Designing a nanobody against a Halobacteriovorax marinus acetyltransferase

A lysine juts from the first strand of this Halobacteriovorax marinus acetyltransferase, and three acidic side chains of the starting nanobody gather around it.

Target sequence: MDLKISKSFNQNAIATLYKNKHDLKLAFPSAKYPVDMKDWHDWIEKTESENFSLLWENKDGFISHLAIKSFREKPGIVYLCFFIIDEKYRGKGLSSKILDDAYRFVREELSKSELWLVVDPKNKKAFNIYLNEGFKVIDEREAGLRMMKQL

Starting nanobody: QVQLVESGGGSVQAGGSLRLSCAASGSLKSFLQVGWFRQAPGKEREGVAALFTVGDFTYYADSVKGRFTVSLDNAKNTVYLQMNSLKPEDTALYYCAAGRVRPTRRLEEEDADYWGQGTQVTVSA

In silico complex, binder last:
């Protein structure tokens, strides 16, 4: 599987990966369902941060996607957002390999050492993945638990 | 929008050198890759060399490593490909390309958004 990096979202990838309403609501609660690319374009084009789309694919289609948000005014703060693995690739142990690629991008290309995220604690699968990846709960936000991993 | 115009192609004997230039008529700031592809007769277009604008990385195809160098002159908004120790198998139409998608393994045609017209390089034995 190949990682591709962009400053914009691939419309076909987002529509394909988020065909399930529950998955979309977990990742991007304020976004419209079915996928409305205006929500995604508005998010990635915000000027307070430098934002990246990370897309994993193979010859058969899209495997996984996440976004990286690197705040301009808060040096050292980078967020992992919108993490999803396509349904047919779930339960195959791919999350660790995908996240390792993201850690390398943040550490080596963005030169940042802390990766943050917010997860709904009711999303037990994602929360457990992040715990197993070495993320630690830092505090509580309106949207869920804020976690951080030292890279 | 950006327009890409290649120059510097020509004929040279094996062992020679050429420098290709790619002048951009617009900003390259929004792109994650800028570089060079080539297409030899009867073959698919392949990635040759590129600058990746995040992390300051360069890409070279295995067939050109150590012989070709890609560089950017920000003042002239121009990308260069210095080609040394040229071989007959380097004969191809060379294209400048820029893309908003950056690959992590190899250059792919589908990741480039803007293309030049191409400049011919012919290397005789």
């Amino acid at each position: 599987m190949d990682l591709k990096i962009s400053k914009s979202f691939n419309q076909n990838a987002i529509a394909t990966l988020y065909k399930n309403k529950h998955d979309l609501k977990l990742a991007f609660p304020s976004a419209k369902y079915p996928v409305d690319m205006k929500d995604w374009h508005d998010w990635i084009e915000k000027t307070e941060s430098e934002n990246f789309s990370l897309l994993w694919e193979n010859k058969d289609g899209f495997i996984s996607h996440l976004a990286i948000k690197s705040f301009r005014e808060k040096p050292g703060i980078v967020y992992l957002c919108f993490f999803i693995i396509d349904e047919k690739y779930r339960g195959k142990g791919l999350s660790s390999k995908i996240l390792d690629d993201a850690y390398r991008f943040v550490r080596e290309e963005l030169s940042k050492s802390e990766l943050w995220l917010v997860v709904d604690p009711k999303n037990k699968k994602a929360f457990n993945i992040y715990l197993n990846e070495g993320f630690k709960v830092i505090d509580e936000r309106e949207a869920g638990l804020r976690m951080m991993k030292q890279l | 929008q950006v327009q890409l115009v290649e120059s510097g192609g020509g004929s040279v004997q094996a062992g020679g050198s050429l420098r290709l230039s790619c002048a951009a008529s617009g900003s390259l700031k929004s792109f994650l890759q800028v570089g060079w592809f080539r297409q030899a007769p009867g073959k698919e277009r392949e990635g040759v060399a590129a600058l990746f604008t995040v992390g300051d990385f360069t890409y070279y195809a295995d067939s050109v490593k150590g012989r070709f160098t890609v560089s950017l002159d920000n003042a002239k908004n121009t990308v260069y490909l210095q080609m040394n120790s040229l071989k007959p198998e380097d004969t191809a139409l060379y294209y400048c390309a820029a893309g908003r998608v950056r690959p992590t393994r190899r250059l792919e045609e589908e990741d480039a958004d803007y293309w030049g017209q191409g400049t011919q390089v012919t290397v005789s034995a």

Residues are numbered sequentially along each chain, not by an antibody scheme. The lysine is target Lys4, and its partners are binder Glu108, Glu110 and Asp111 in CDR3. CDR1 also touches this stretch, while CDR2 meets target Phe52 and the helix residue Glu109. Nothing here is measured in a lab; every structure and outcome is computed. Each candidate carries replacements in the binder and is compared with the current lead, initially the starting design.

1. Does Val54His/Arg100Gln strengthen or weaken the predicted complex? It weakens it greatly. In the lead, Val54 in CDR2 rests against target Phe52 and Glu109, and the backbone of Arg100 in CDR3 hydrogen-bonds to target Ser6. The candidate has no reliable placement. Polar histidine may suit the aromatic patch poorly, but either replacement could be responsible.

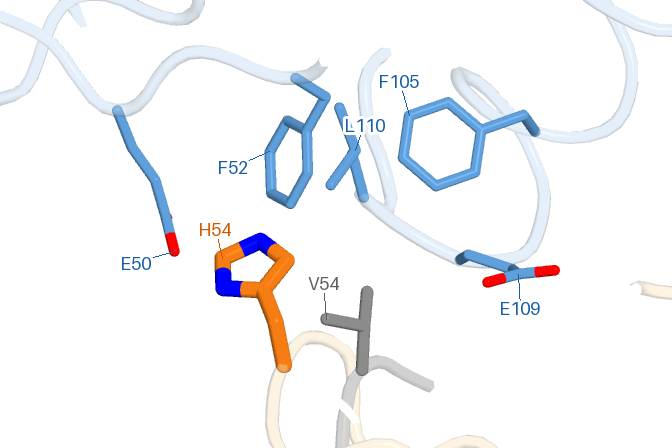
Val54His near target Phe52, Phe105 and Glu109, with the old side chain gray, the new one orange and target residues blue. Here and below, any dashes link polar atoms that lie close in one sampled model; the text goes by what most predictions agree on, which may be fewer bonds.

2. What does Val54Asn/Arg102Asn do to the modelled interaction? It loosens it sharply, leaving the binding position uncertain. Arg102 in CDR3 normally pairs backbones with target Ile5, leans on that residue and forms a salt bridge with target Glu109. Asparagine cannot supply that charge, and at position 54 it makes a greasy contact polar. Both changes may cost something.

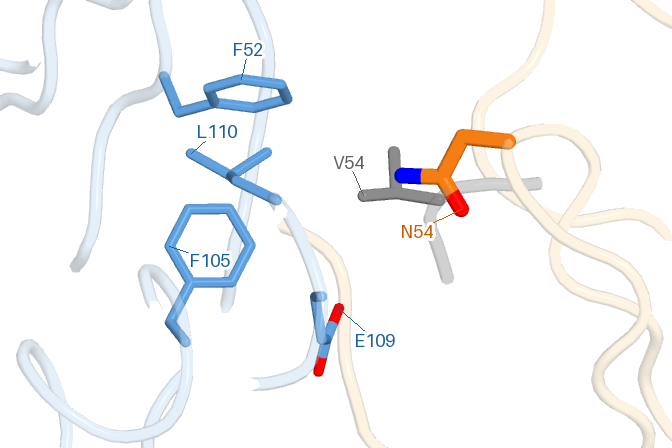
Val54Asn, laid onto the lead's pose, near target Phe52, Phe105 and Glu109.

3. Is Val101Phe/Asp111Trp predicted to strengthen or weaken binding? It is predicted to weaken it severely. Both CDR3 residues lie against target Lys4 in the lead, and Asp111 also pairs with its charge. No dependable arrangement emerges for the candidate. Two large rings may crowd the lysine while depriving it of an acidic partner.

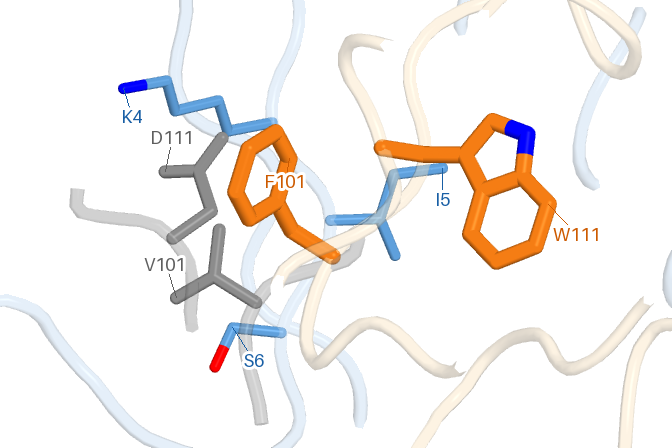
Val101Phe/Asp111Trp beside target Lys4, Ile5 and Ser6.

4. How does Phe57Leu/Arg100Tyr change predicted binding? It erodes it badly, and the nanobody finds no settled position. Leucine removes the CDR2 ring that lies against target Glu109. Tyrosine could in principle keep Arg100's backbone bond to target Ser6, so that contact alone cannot explain the loss, and the two effects remain entangled.

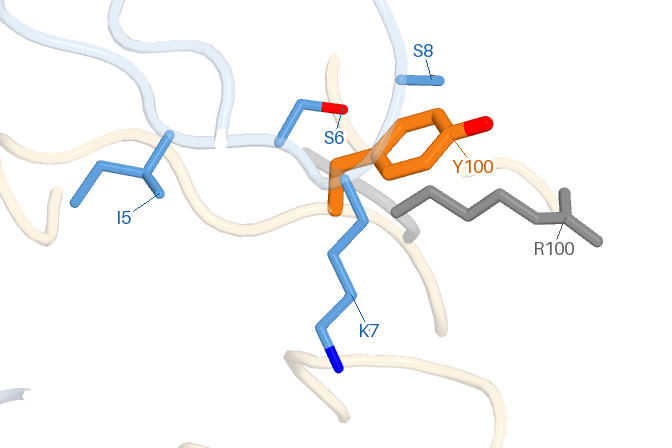
Arg100Tyr, laid onto the lead's pose, near target Ser6, Lys7 and Ser8.

5. If we make Pro103Val/Glu110Met, do we lose predicted affinity? Yes, it falls steeply. Pro103 in CDR3 only grazes target Leu3 and Lys4, while Glu110 forms a salt bridge with Lys4 despite sitting near the like-charged target Glu57. Methionine would remove both attraction and repulsion, and valine could reshape the loop. With no trustworthy model of the complex, the cause stays open.

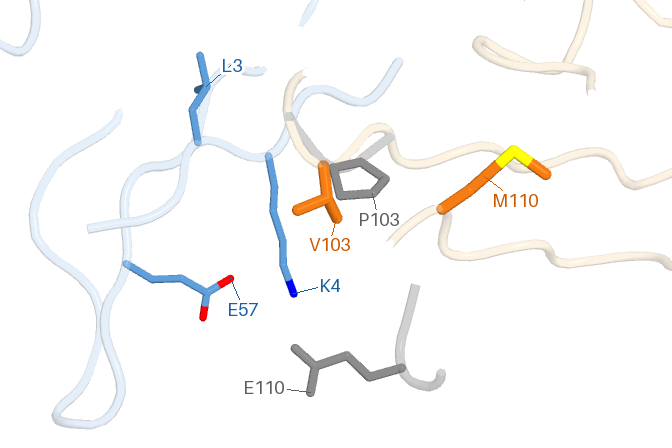
Pro103Val/Glu110Met with target Leu3, Lys4 and Glu57.

6. Does Val54Leu/Phe57Ala strengthen or weaken the computed complex? It weakens it. The lead sets both CDR2 side chains against target Glu109, with Val54 also touching target Phe52, whereas the candidate cannot be placed with confidence. Leucine keeps valine's hydrophobic character, but alanine discards a whole ring, making it the likelier, though unproven, cause.

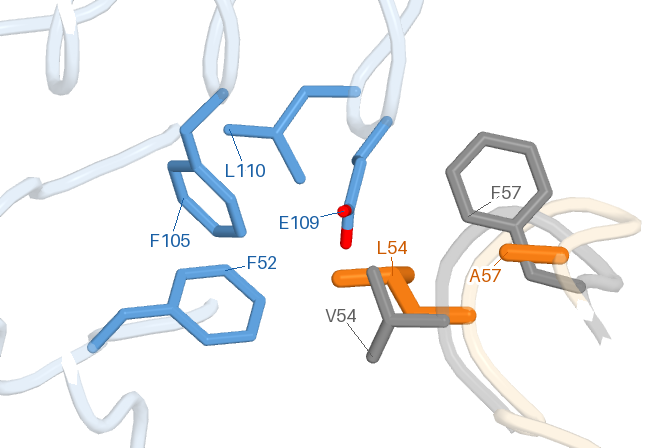
Val54Leu/Phe57Ala near target Phe52, Phe105 and Glu109.

7. What does Val54Leu/Gly55Asn do to the predicted interaction? It tightens it. Leu54 keeps the contact with target Phe52 and reaches target Phe105, while Asn55 settles against target Glu109, which glycine only brushed. Binder Arg105 also gains packing on target Asp2. A longer hydrophobic side chain seems to suit the two rings, although the credit cannot be divided. Both replacements enter the current lead.

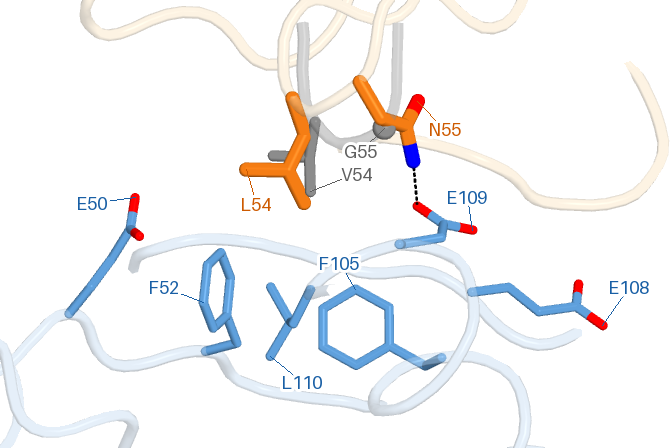
Val54Leu/Gly55Asn with target Phe52, Phe105, Glu108 and Glu109.

8. Is Val101Ile/Thr104Gly predicted to strengthen or weaken binding? It is predicted to weaken it heavily, with no convincing docked arrangement. Thr104 in CDR3 hydrogen-bonds to the backbone of target Leu3 and nestles against Leu3 and Ile5. Glycine removes its side chain and may slacken the loop, while isoleucine adds bulk beside target Lys4. Either could disturb the fit along the strand.

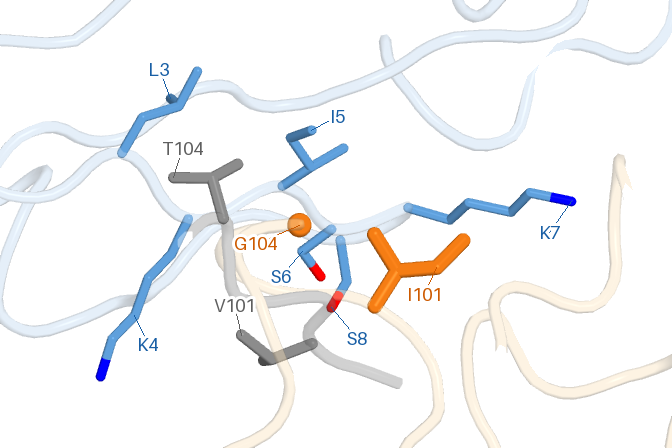
Val101Ile/Thr104Gly, laid onto the lead's pose, along target Leu3 to Ser8.

9. How does Arg100Phe/Arg102Lys change modelled binding? It erodes it drastically, and the placement becomes unreliable. Arg100 only skims target Ile5, Ser6 and Lys7 in the current lead, whereas Arg102 engages both Ile5 and Glu109. Lysine retains the charge but lacks arginine's reach and flat, multiply hydrogen-bonding tip. That may matter, or the ring at position 100 may be at fault.

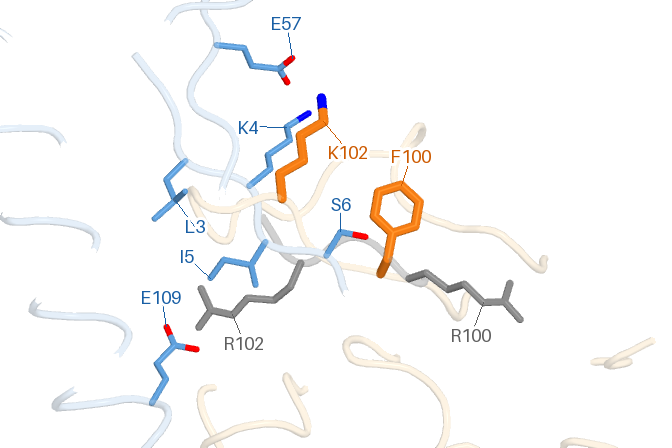
Arg100Phe/Arg102Lys, laid onto the lead's pose, near target Lys4, Ile5, Ser6 and Glu109.

10. If we make Arg105Tyr, do we lose predicted affinity? Yes, a great deal. Arg105 in CDR3 lies against target Asp2 and forms a salt bridge with it; with tyrosine, no credible pose remains. This single replacement accounts for the drop, but it both removes a charge and adds a stiff ring, and this candidate cannot tell us which matters.

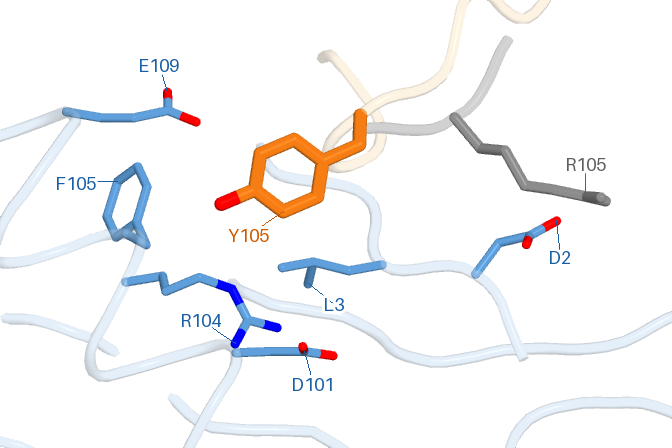
Arg105Tyr, laid onto the lead's pose, near target Asp2, Leu3 and Phe105.

11. Does Pro103Ser strengthen or weaken the predicted complex? It weakens it. Serine sits more closely against target Lys4 than proline does, but binder Thr104 loses a hydrogen bond to the backbone of target Leu3, and binder Arg105 loses its packing on target Asp2. Proline may help hold its neighbors in position in this lead.

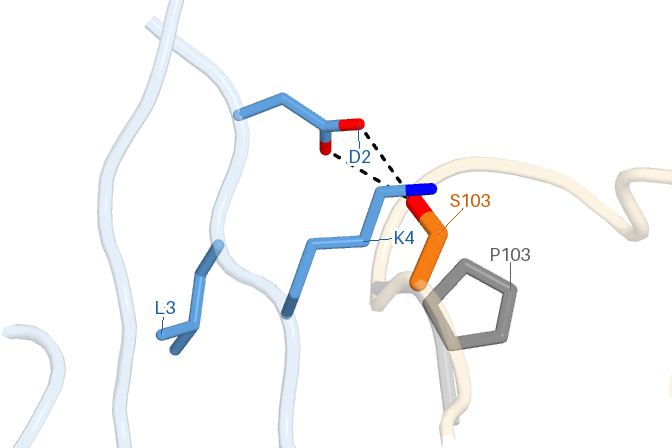
Pro103Ser beside target Asp2, Leu3 and Lys4.

12. What does Ser30Asn do to the modelled interaction? Nothing notable; it holds at about the same level. Neither serine nor asparagine at this CDR1 position touches the target consistently, which probably explains why one small polar residue can stand in for the other. The current lead keeps serine.

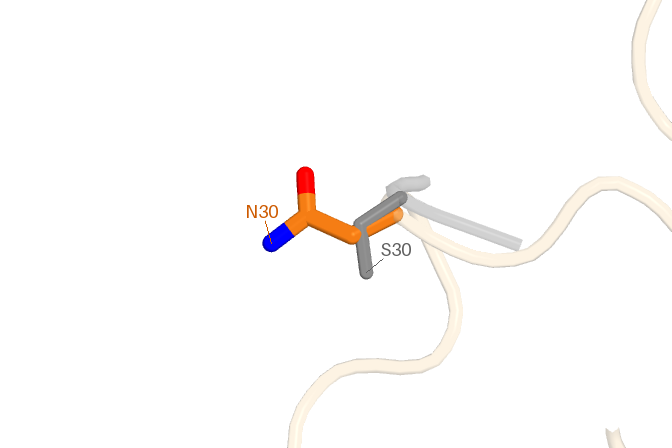
Ser30Asn, with no target residue close enough to draw.

13. Is Phe52Asn/Pro103Ser predicted to strengthen or weaken binding? It is predicted to strengthen it. Binder Phe52 in CDR2 has no lasting target contact, but Asn52 hydrogen-bonds to target Glu109. In CDR1, the Lys29 backbone gains a bond to target Lys7, and Leu32 reaches target Phe52. Ser103 again meets target Lys4, while Thr104 loses its bonds to target Leu3 and Arg102 its packing on target Ile5. Since Pro103Ser alone is unfavorable, the gain points to Asn52, whose amide suits a carboxylate. Both replacements are carried forward.

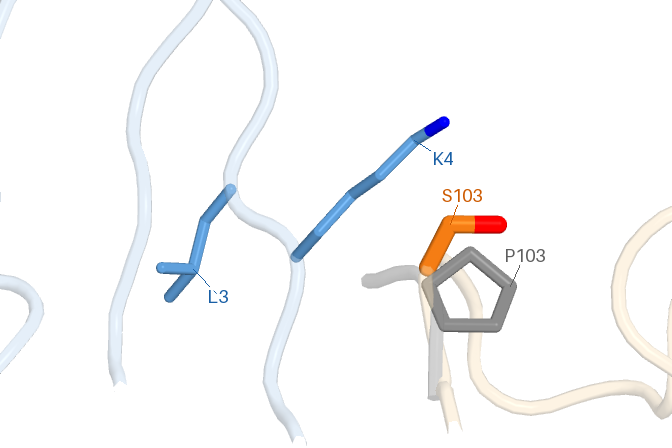
The Pro103Ser replacement of this pair, beside target Leu3 and Lys4.

14. How does Val101Thr change predicted binding? It boosts it greatly. Threonine has nearly valine's shape and still rests on target Lys4, but now also touches and hydrogen-bonds to target Ser6. Binder Ser30 and Arg100 gain hydrogen bonds to target Lys7, though Ser103 leaves Lys4. Adding a hydroxyl without extra bulk appears to seat the loops better along this stretch. The candidate becomes the current lead.

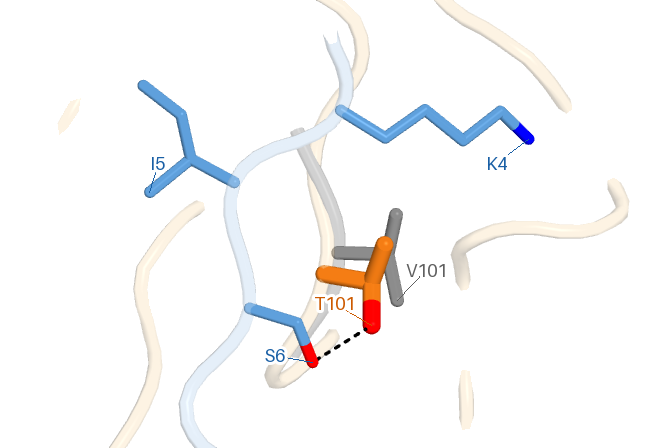
Val101Thr with target Lys4, Ile5 and Ser6.

15. If we make Arg105Gly, do we lose predicted affinity? No, it stays about the same. The position's salt bridge to target Asp2 disappears, as do Thr104's packing on target Leu3 and Ile5 and binder Glu108's bridge to target Lys4. Ser103 gains a hydrogen bond to Lys4, and binder Glu110 approaches target Glu57. The contacts do not readily explain the tie. It suggests that tyrosine's problem is bulk more than lost charge, although the two candidates build on different leads. Arg105 stays.

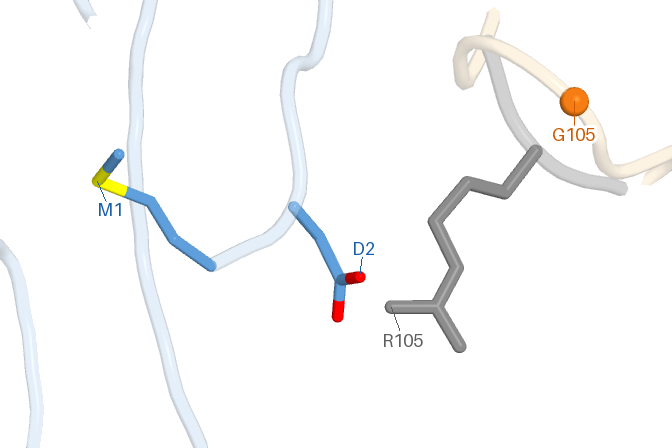
Arg105Gly near target Met1 and Asp2.

The best design overall is candidate 14, carrying Phe52Asn/Val54Leu/Gly55Asn/Val101Thr/Pro103Ser. It is predicted to bind far better than the start, with a confidently modelled interface in which Thr104 again hydrogen-bonds to target Leu3.

Final nanobody: QVQLVESGGGSVQAGGSLRLSCAASGSLKSFLQVGWFRQAPGKEREGVAALNTLNDFTYYADSVKGRFTVSLDNAKNTVYLQMNSLKPEDTALYYCAAGRTRSTRRLEEEDADYWGQGTQVTVSA

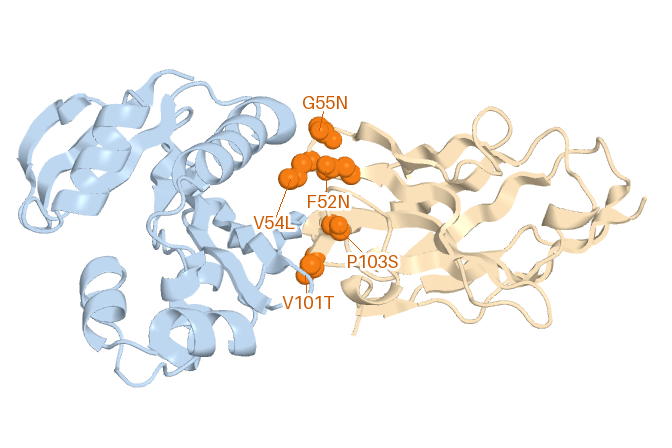
The whole final complex, with the target pale blue, the binder pale orange and side chains that differ from the start as orange spheres.

The predictions favor a binder that follows the target from Leu3 to Lys7 with backbone hydrogen bonds, supplied by binder positions 29, 30, 100, 102 and 104, while Leu32 packs alongside. Binder Glu108, Glu110 and Asp111 surround target Lys4 with negative charge. The clearest single gain is a compact hydroxyl-bearing threonine at binder position 101, reaching target Ser6. On the neighboring surface, the models favor hydrophobic Leu54 against target Phe52 and Phe105, with Asn52, Asn55 and Arg102 around target Glu109.

The predictions discourage tyrosine at binder position 105, though its salt bridge appears dispensable in the final design, and serine at 103 on its own. More tentatively, because these replacements occur only in pairs, they argue against enlarging residue 101, making 54 polar, shrinking Phe57 or Thr104, replacing Arg100 or Arg102, and exchanging the acids around target Lys4 for hydrophobic side chains.